The target was an Imm43 family immunity protein from Capnocytophaga.

Target sequence: MNYYAIFTNHSGLNGVPVFLDCRLWEEIPKDPMAPVDKEFPWTIHIPRFAKITLPKKLNLIVKARKISFDFYSAFNGYIVSKEFLDLIELFNQDFVSTPLEVLSNKFKVITDKEYYFIKFYEYEDVIDYENSIYTKNLSDKGEPMIIQNALSIKKWEFLSLFVDKIKKDVFPLNSASFLSQLYCSQRFKELCEKNKIYGVNFILIDKVAHYINSSGYFR

Starting minibinder, 67 residues: MSEKVEEALRKLQILIFYQNDVEGAIFLFGLAMKEFSKEEVEYILKRLKEADGDSPIVQMLVNIFDQ

This is the structural model for those sequences.
């Protein structure tokens, strides 16, 4: 059975931004694109898989005229459409979610989709480090670093998973910023394609390291 | 540095340090490498390292540049 990483396709077309120029607010300030200086419960300063309580809603302010993607990874979580969330929920319930109010920086409606911010509090602990190829981040003393209960990796050359230990059809891995995508089975990928999930690329696990390290993002 | 280089740097800082947007940061950095000189990209990396050289995203960008 093949497994895949789920990436944003970065096309810049039809509501799939090259990158999402946005702010996430509990309460929108006077300048909705105000400078970055806030601590949030869902930021990089909170353990990635801590089970937290999200606000009852959040405001996603986007500097764009239109968005229509179904998946985007940011804020130590994921911005997902209701369509994609419904598919995820069939196979994985180990997340907290909150609805997003989505507006432009001029407070105009820019989408006909409902969006949610979701944050997982479980992951598949299935990285096969023995059969993977990677370079570790080292401390000033030359010791391997552990961040958020995972080995801190400087660079992946080849990613291998214990596929026989994977229990979920869609799941995160416990890795810092390098493997922050969602991962899925062939069955979940086919279901996404059948339901026309938009704005994503599915990358085979054995190609993920090359994809991350190369200009694959730019295709 | 030029206005375009400083604007790219400001966008990268937001993507990396506020949004934790790994894919967005890599993509914008790739565009910067195509548009700007080696020296201008080195300046961007220097500024990002000064802000937080231990950031995993900043380290990814350094590794991408060194290839």

All structures and outcomes here were computed rather than measured, and real binding may differ.

## Mutant 1

Variant glutamate 23 to tyrosine with glutamine 59 to histidine, predicted affinity versus the template (the best binder so far, initially the starting design): much lower. In the binder's second helix, Glu23 had hydrogen-bonded to target His10, Gln181 and the Thr8 backbone. Tyrosine still lay against target Phe7 and His10 but lost those bonds. In the fourth helix, His59 touched target Asn137 without glutamine's hydrogen bond, and the whole binder shifted.

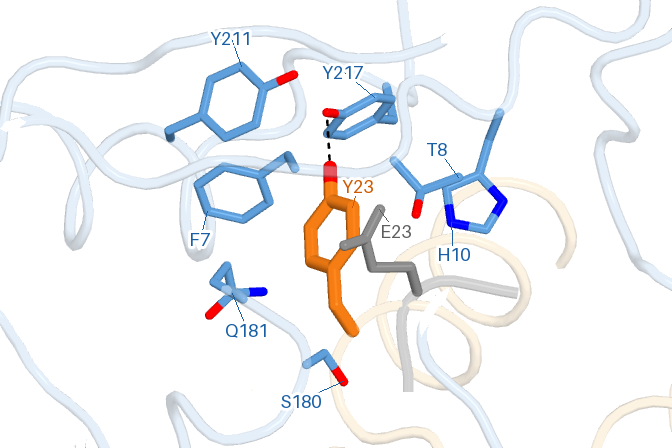
Glutamate 23 to tyrosine near target Phe7, Thr8, His10 and Gln181, with the old side chain gray, the new one orange and target residues blue. Here and below, any dashes link polar atoms that lie close in one sampled model; only those that persist from model to model count as bonds in the text.

## Mutant 2

The variant with valine 22 to leucine and isoleucine 26 to phenylalanine was compared with the template. Its predicted binding was judged far worse. Val22 had rested on target Ser177, which leucine only grazed, while Phe26 kept isoleucine's contact with target Tyr217. This face of the second helix may have had little room for larger side chains.

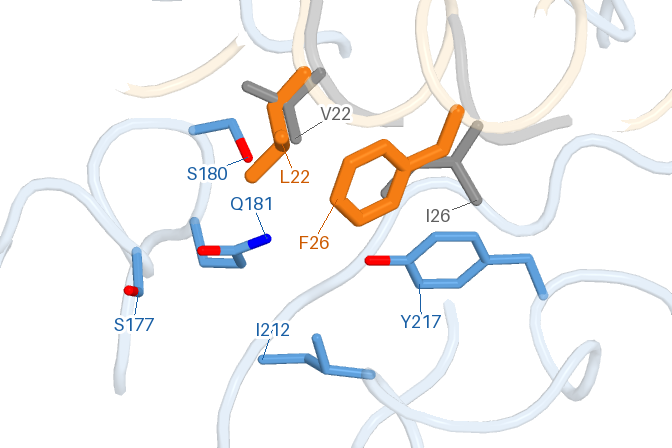
Valine 22 to leucine and isoleucine 26 to phenylalanine, with target Ser177 and Tyr217.

## Mutant 3

If I had to sum up the prediction for aspartate 21 to serine with phenylalanine 27 to isoleucine in a word, it would be worse. In the binder's loop, Ser21 traded aspartate's hydrogen bond and packing with target Tyr72 for a bond to the Ser73 backbone. In the second helix, Ile27 kept target His10 but lost Val18 and Phe218. Either mutation could have been responsible.

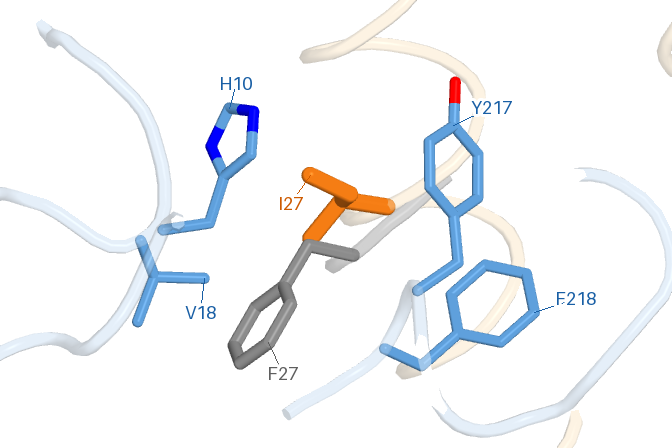
Phenylalanine 27 to isoleucine, with target His10, Val18 and Phe218.

## Mutant 4

Summary for glutamine 19 to tryptophan with glutamine 67 to tryptophan: a large predicted setback. The mutant could not be placed reliably on the target. In the first helix, Gln19 had hydrogen-bonded to the backbone of target Leu20 and Cys22, whereas the terminal Gln67 had hardly reached the target. A bulky ring at position 19 therefore seemed the likelier cause.

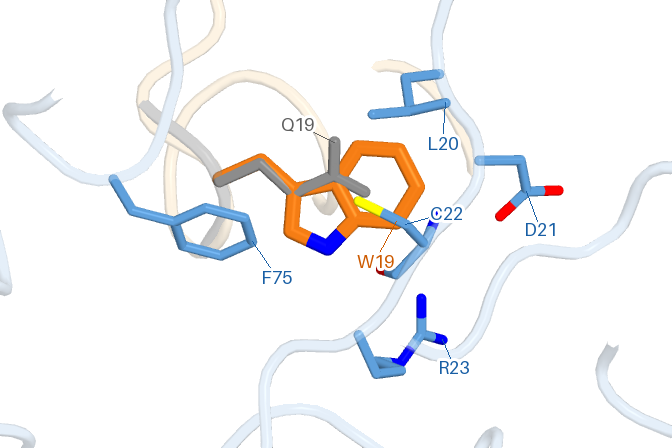
Glutamine 19 to tryptophan, laid onto the template's pose, with target Leu20, Cys22 and Phe75.

## Mutant 5

Variant leucine 15 to isoleucine with methionine 60 to tyrosine, predicted affinity versus the template: lower. Position 15, in the first helix, stayed against target Phe19. Tyr60, in the fourth, kept target Phe178 and added packing and a hydrogen bond to the backbone of Ile212. Elsewhere, binder Glu23 lost its bond to target Gln181, which may have outweighed that gain.

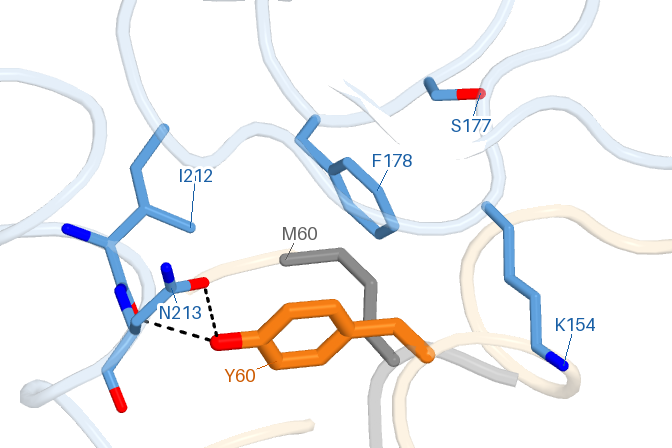
Methionine 60 to tyrosine, with target Phe178 and Ile212.

## Mutant 6

The variant with asparagine 20 to tryptophan and glutamate 23 to histidine was set against the template. Its modelled binding was judged much worse. In the loop, Trp20 touched target Ile44 and Asn76 but lost asparagine's hydrogen bond to the latter. His23 lay against target Phe7 and His10 without any of glutamate's bonds. Packing apparently could not replace the polar contacts.

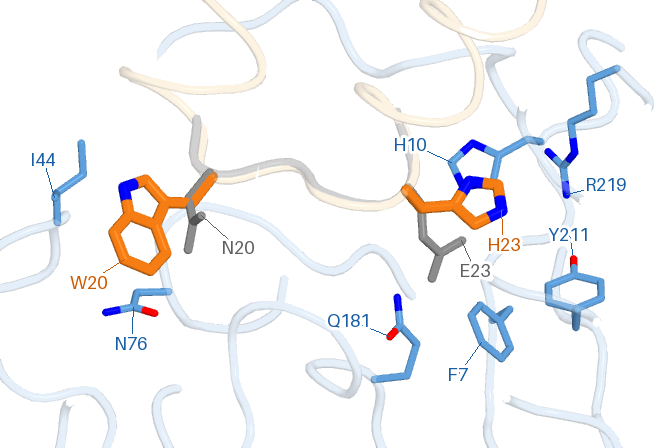
Asparagine 20 to tryptophan and glutamate 23 to histidine, with target Phe7, His10, Ile44 and Asn76.

## Mutant 7

In a word, the prediction for glutamate 23 to isoleucine with lysine 34 to alanine was worse, and by a wide margin. Ile23 touched target His10 and Tyr217, but its hydrocarbon side chain could accept no hydrogen bonds. Further along the second helix, Lys34 had only brushed target Phe218 and alanine made no lasting contact, so losing glutamate probably mattered more.

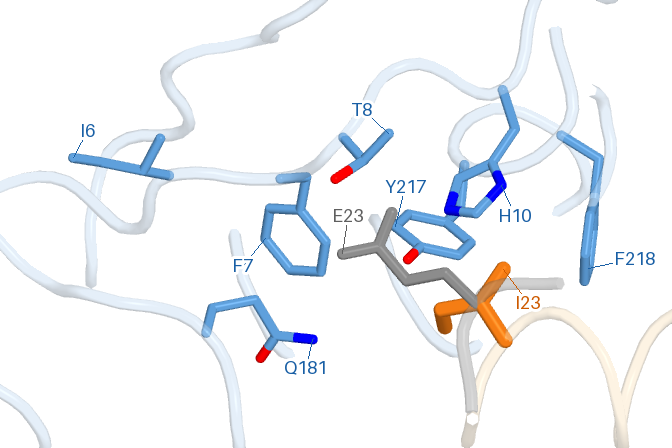
Glutamate 23 to isoleucine, with target Thr8, His10, Gln181 and Tyr217.

## Mutant 8

Summary for tyrosine 18 to valine with glutamate 23 to lysine: a severe computed setback. No dependable arrangement of the complex emerged. In the first helix, Tyr18 had lain against target Arg23, Val36, Phe40 and Phe75 and bonded to the Leu24 backbone. Valine was probably too short for that surface, while lysine put a positive donor where glutamate had accepted hydrogen bonds.

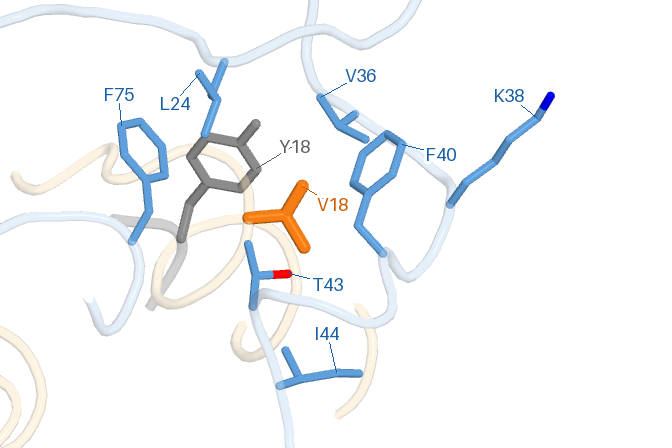
Tyrosine 18 to valine, with target Leu24, Val36, Phe40 and Phe75.

## Mutant 9

Variant asparagine 20 to valine with lysine 34 to valine, expected affinity versus the template: lower. The binder adopted a different pose. Val20 left target Ile44 and Asn76 and only skimmed the region around Lys154, while Val34 sat loosely near target Phe19. Losing a polar partner for target Asn76 may have unsettled the original placement.

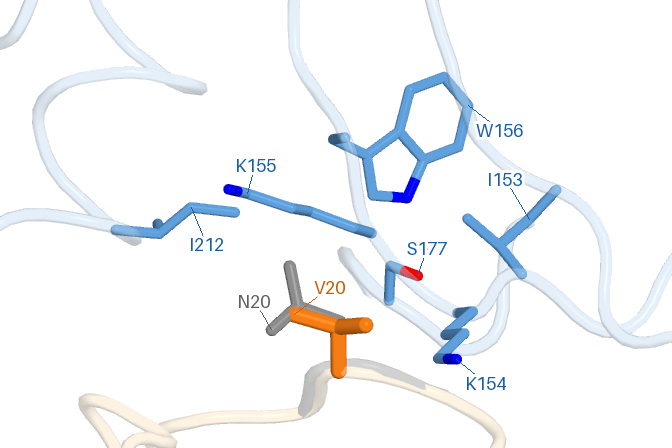
Asparagine 20 to valine, with the old binder laid onto the new pose, near target Ile153, Lys154 and Trp156.

## Mutant 10

The variant with asparagine 20 to histidine and phenylalanine 27 to valine was compared with the template. Its predicted binding was judged better. His20 rested against target Asn76, staying polar but lacking the earlier hydrogen bond and Ile44 contact. Val27 kept target His10 and gave up Val18 and Phe218. These contacts did not explain the gain, and neither mutation was tested alone. Both were carried into the new template.

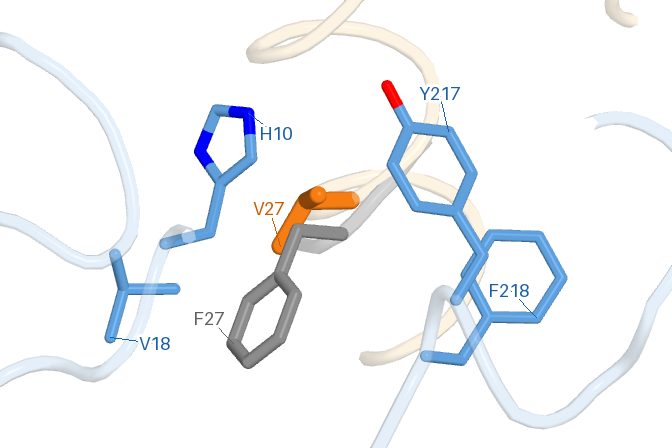
Phenylalanine 27 to valine, with target His10, Val18 and Phe218.

## Mutant 11

Put briefly, the prediction for aspartate 21 to phenylalanine with glycine 24 to alanine was far worse. The binder's position became uncertain. Phenylalanine could not supply aspartate's hydrogen bond to target Tyr72, and alanine added a methyl group where the second helix had passed close to target His10, Phe19 and Tyr72. Crowding was plausible at either site.

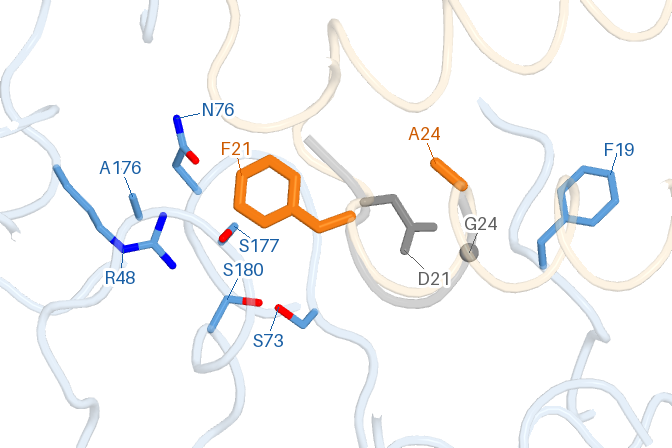
Aspartate 21 to phenylalanine and glycine 24 to alanine, laid onto the template's pose, with target Phe19, Ser73 and Ser177.

## Mutant 12

Summary for glutamate 23 to valine with asparagine 63 to tryptophan: a major predicted setback. Val23 still touched target His10 and Tyr217 but lost the carboxylate's hydrogen bonds. In the fourth helix, Asn63 had bonded to the backbone of target Lys154, whereas tryptophan simply leaned on Lys155. Both sites thus gave up directional contacts that may have aligned the binder.

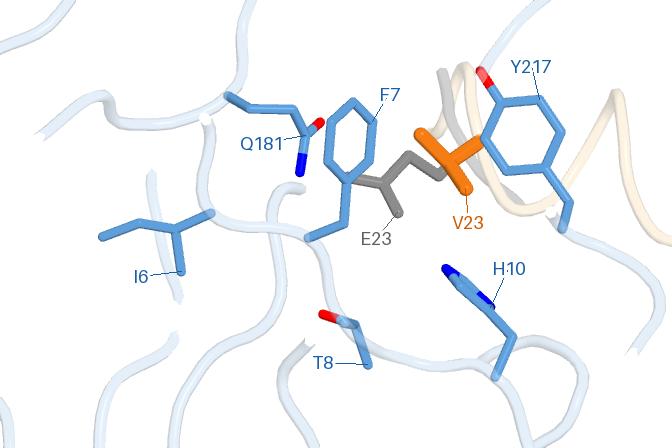
Glutamate 23 to valine, with target Thr8, His10, Gln181 and Tyr217.

## Mutant 13

Variant lysine 34 to glutamine with asparagine 63 to leucine, predicted affinity versus the template: lower. Leu63 lay against target Lys154 and Lys155 without the bond to the backbone. Position 34 lost only glancing contacts, so the missing hydrogen bond seemed the more likely explanation.

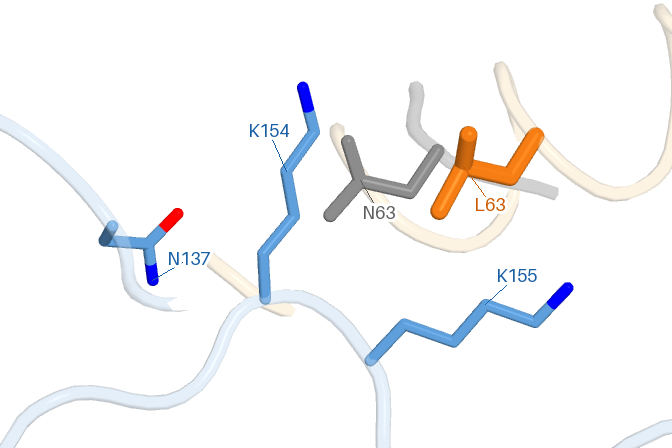
Asparagine 63 to leucine, with target Asn137, Lys154 and Lys155.

## Mutant 14

The variant with glutamine 19 to asparagine and leucine 28 to isoleucine was weighed against the template. Its modelled binding was judged better. The shorter amide bonded to the backbone of target Cys22 instead of Leu20, and residue 19 kept its packing and main-chain bond with target Phe75. In the second helix, Ile28 stayed on target Phe19. Binder Tyr18 gained target Pro35 but lost Phe40, Phe75 and the bond to Leu24. The pair may have seated the helices more comfortably, though neither could be credited alone. Both entered the template.

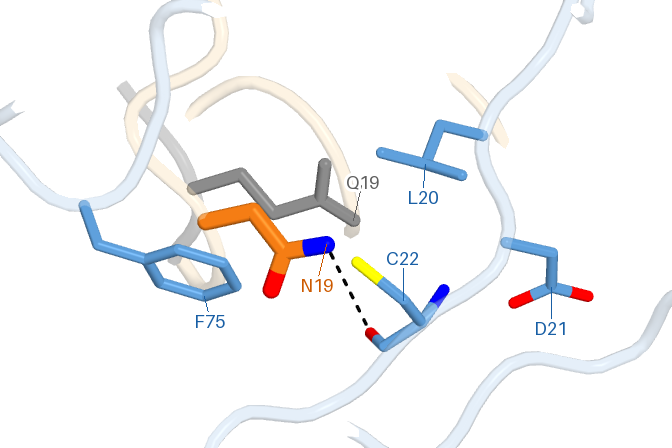
Glutamine 19 to asparagine, with target Leu20, Cys22 and Phe75.

## Mutant 15

If I had to sum up the prediction for tyrosine 18 to glutamine with aspartate 21 to threonine, it would be much worse. The mutant found no convincing placement. It lacked both the ring that had covered target Pro35 and Val36 and the carboxylate that had bonded to target Tyr72, and either loss might have been enough.

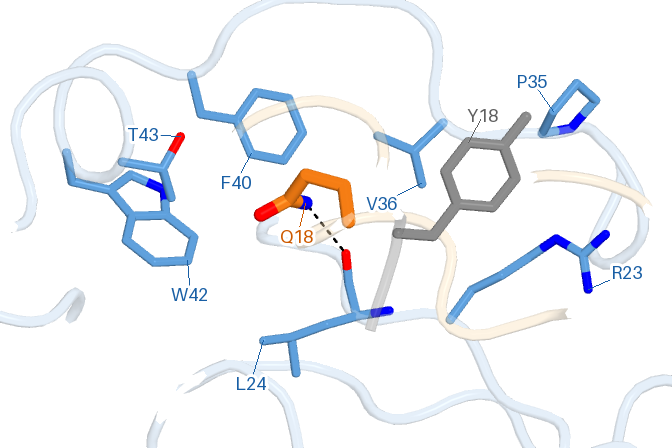
Tyrosine 18 to glutamine, with target Arg23, Pro35 and Val36.

## Mutant 16

Summary for lysine 11 to arginine with aspartate 21 to leucine: a large modelled setback. The complex was too uncertain to assign contacts. Lys11, in the first helix, had rested on target Phe19, and arginine preserved its charge. Leucine could not hydrogen-bond to target Tyr72, making it the stronger suspect.

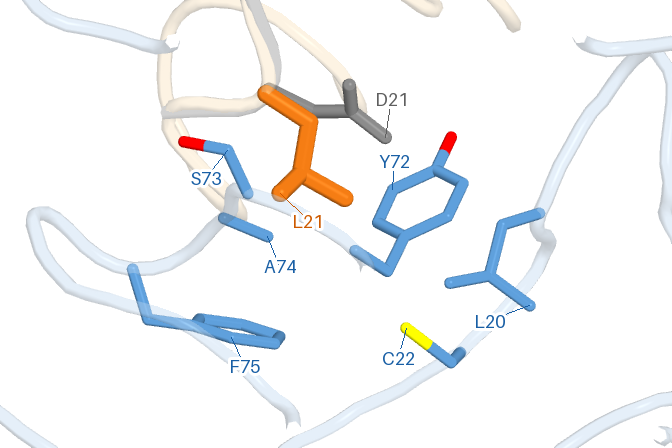
Aspartate 21 to leucine, laid onto the template's pose, with target Tyr72, Ser73 and Ala74.

## Mutant 17

Variant tyrosine 18 to glutamate with isoleucine 26 to arginine, computed affinity versus the template: far lower. Glu18 formed a salt bridge with target Arg23 and kept Val36 but lost Pro35. Arg26 lay on target Tyr217 and Phe218, as isoleucine had. Stripping water from charged groups beside these nonpolar surfaces may have cost more than the salt bridge returned.

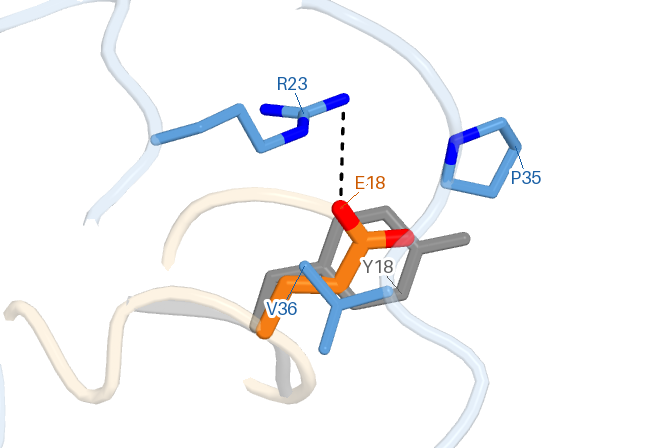
Tyrosine 18 to glutamate, with target Arg23, Pro35 and Val36.

## Mutant 18

The variant with glycine 24 to glutamine and isoleucine 26 to tryptophan was compared with the template. Its predicted binding was judged far worse. Neither new side chain held a steady contact, although Ile26 had rested on target Tyr217 and Phe218. The binder shifted, separating its His20 from target Asn76 and its Asp21 from target Tyr72. The added bulk probably displaced the second helix and adjoining loop.

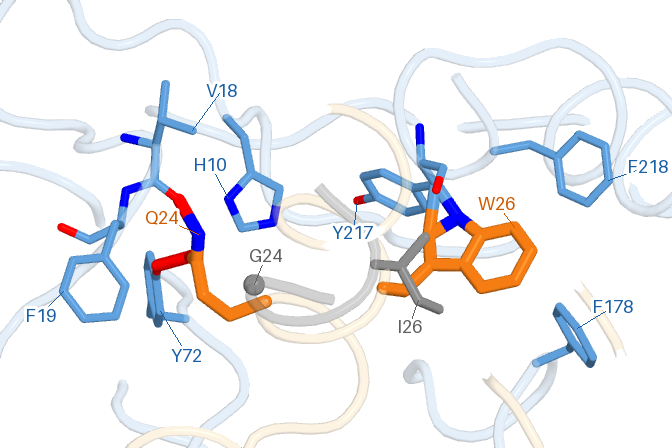
Glycine 24 to glutamine and isoleucine 26 to tryptophan, with target His10, Tyr72, Tyr217 and Phe218.

## Final design

Mutant 14 was the best overall, predicted to bind far better than the start and with a confidently modelled interface. It carried glutamine 19 to asparagine, asparagine 20 to histidine, phenylalanine 27 to valine and leucine 28 to isoleucine.

Final sequence: MSEKVEEALRKLQILIFYNHDVEGAIVIFGLAMKEFSKEEVEYILKRLKEADGDSPIVQMLVNIFDQ

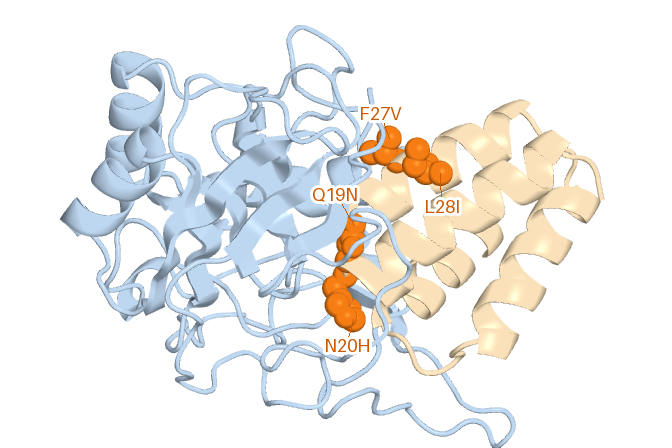
The final complex, with the target pale blue, the binder pale orange and side chains that differ from the start as orange spheres.

## What the predictions favored

Mutations always came in pairs, so preferences at single positions remained inferences. The predictions favored a polar center on the binder: Asp21 bonding to target Tyr72, and Glu23 to target Gln181 and the Thr8 backbone. Every mutant replacing either acid fared worse. They also favored small amides facing the target's backbone, Asn19 at target Cys22 and Asn63 at target Lys154, with a polar His20 beside target Ile44 and Asn76.

Around that center, they favored aromatic Tyr18 on target Pro35 and Val36, and compact Ile26 and Val27 on the patch formed by target His10, Tyr217 and Phe218. Binder Lys11, Leu15 and Ile28 covered target Phe19, and position 24 was best left as glycine. The changes to avoid were extra bulk at binder positions 19, 22, 24 and 26, charge at 18 or 26, and nonpolar replacements for the hydrogen-bonding side chains at 21, 23 and 63.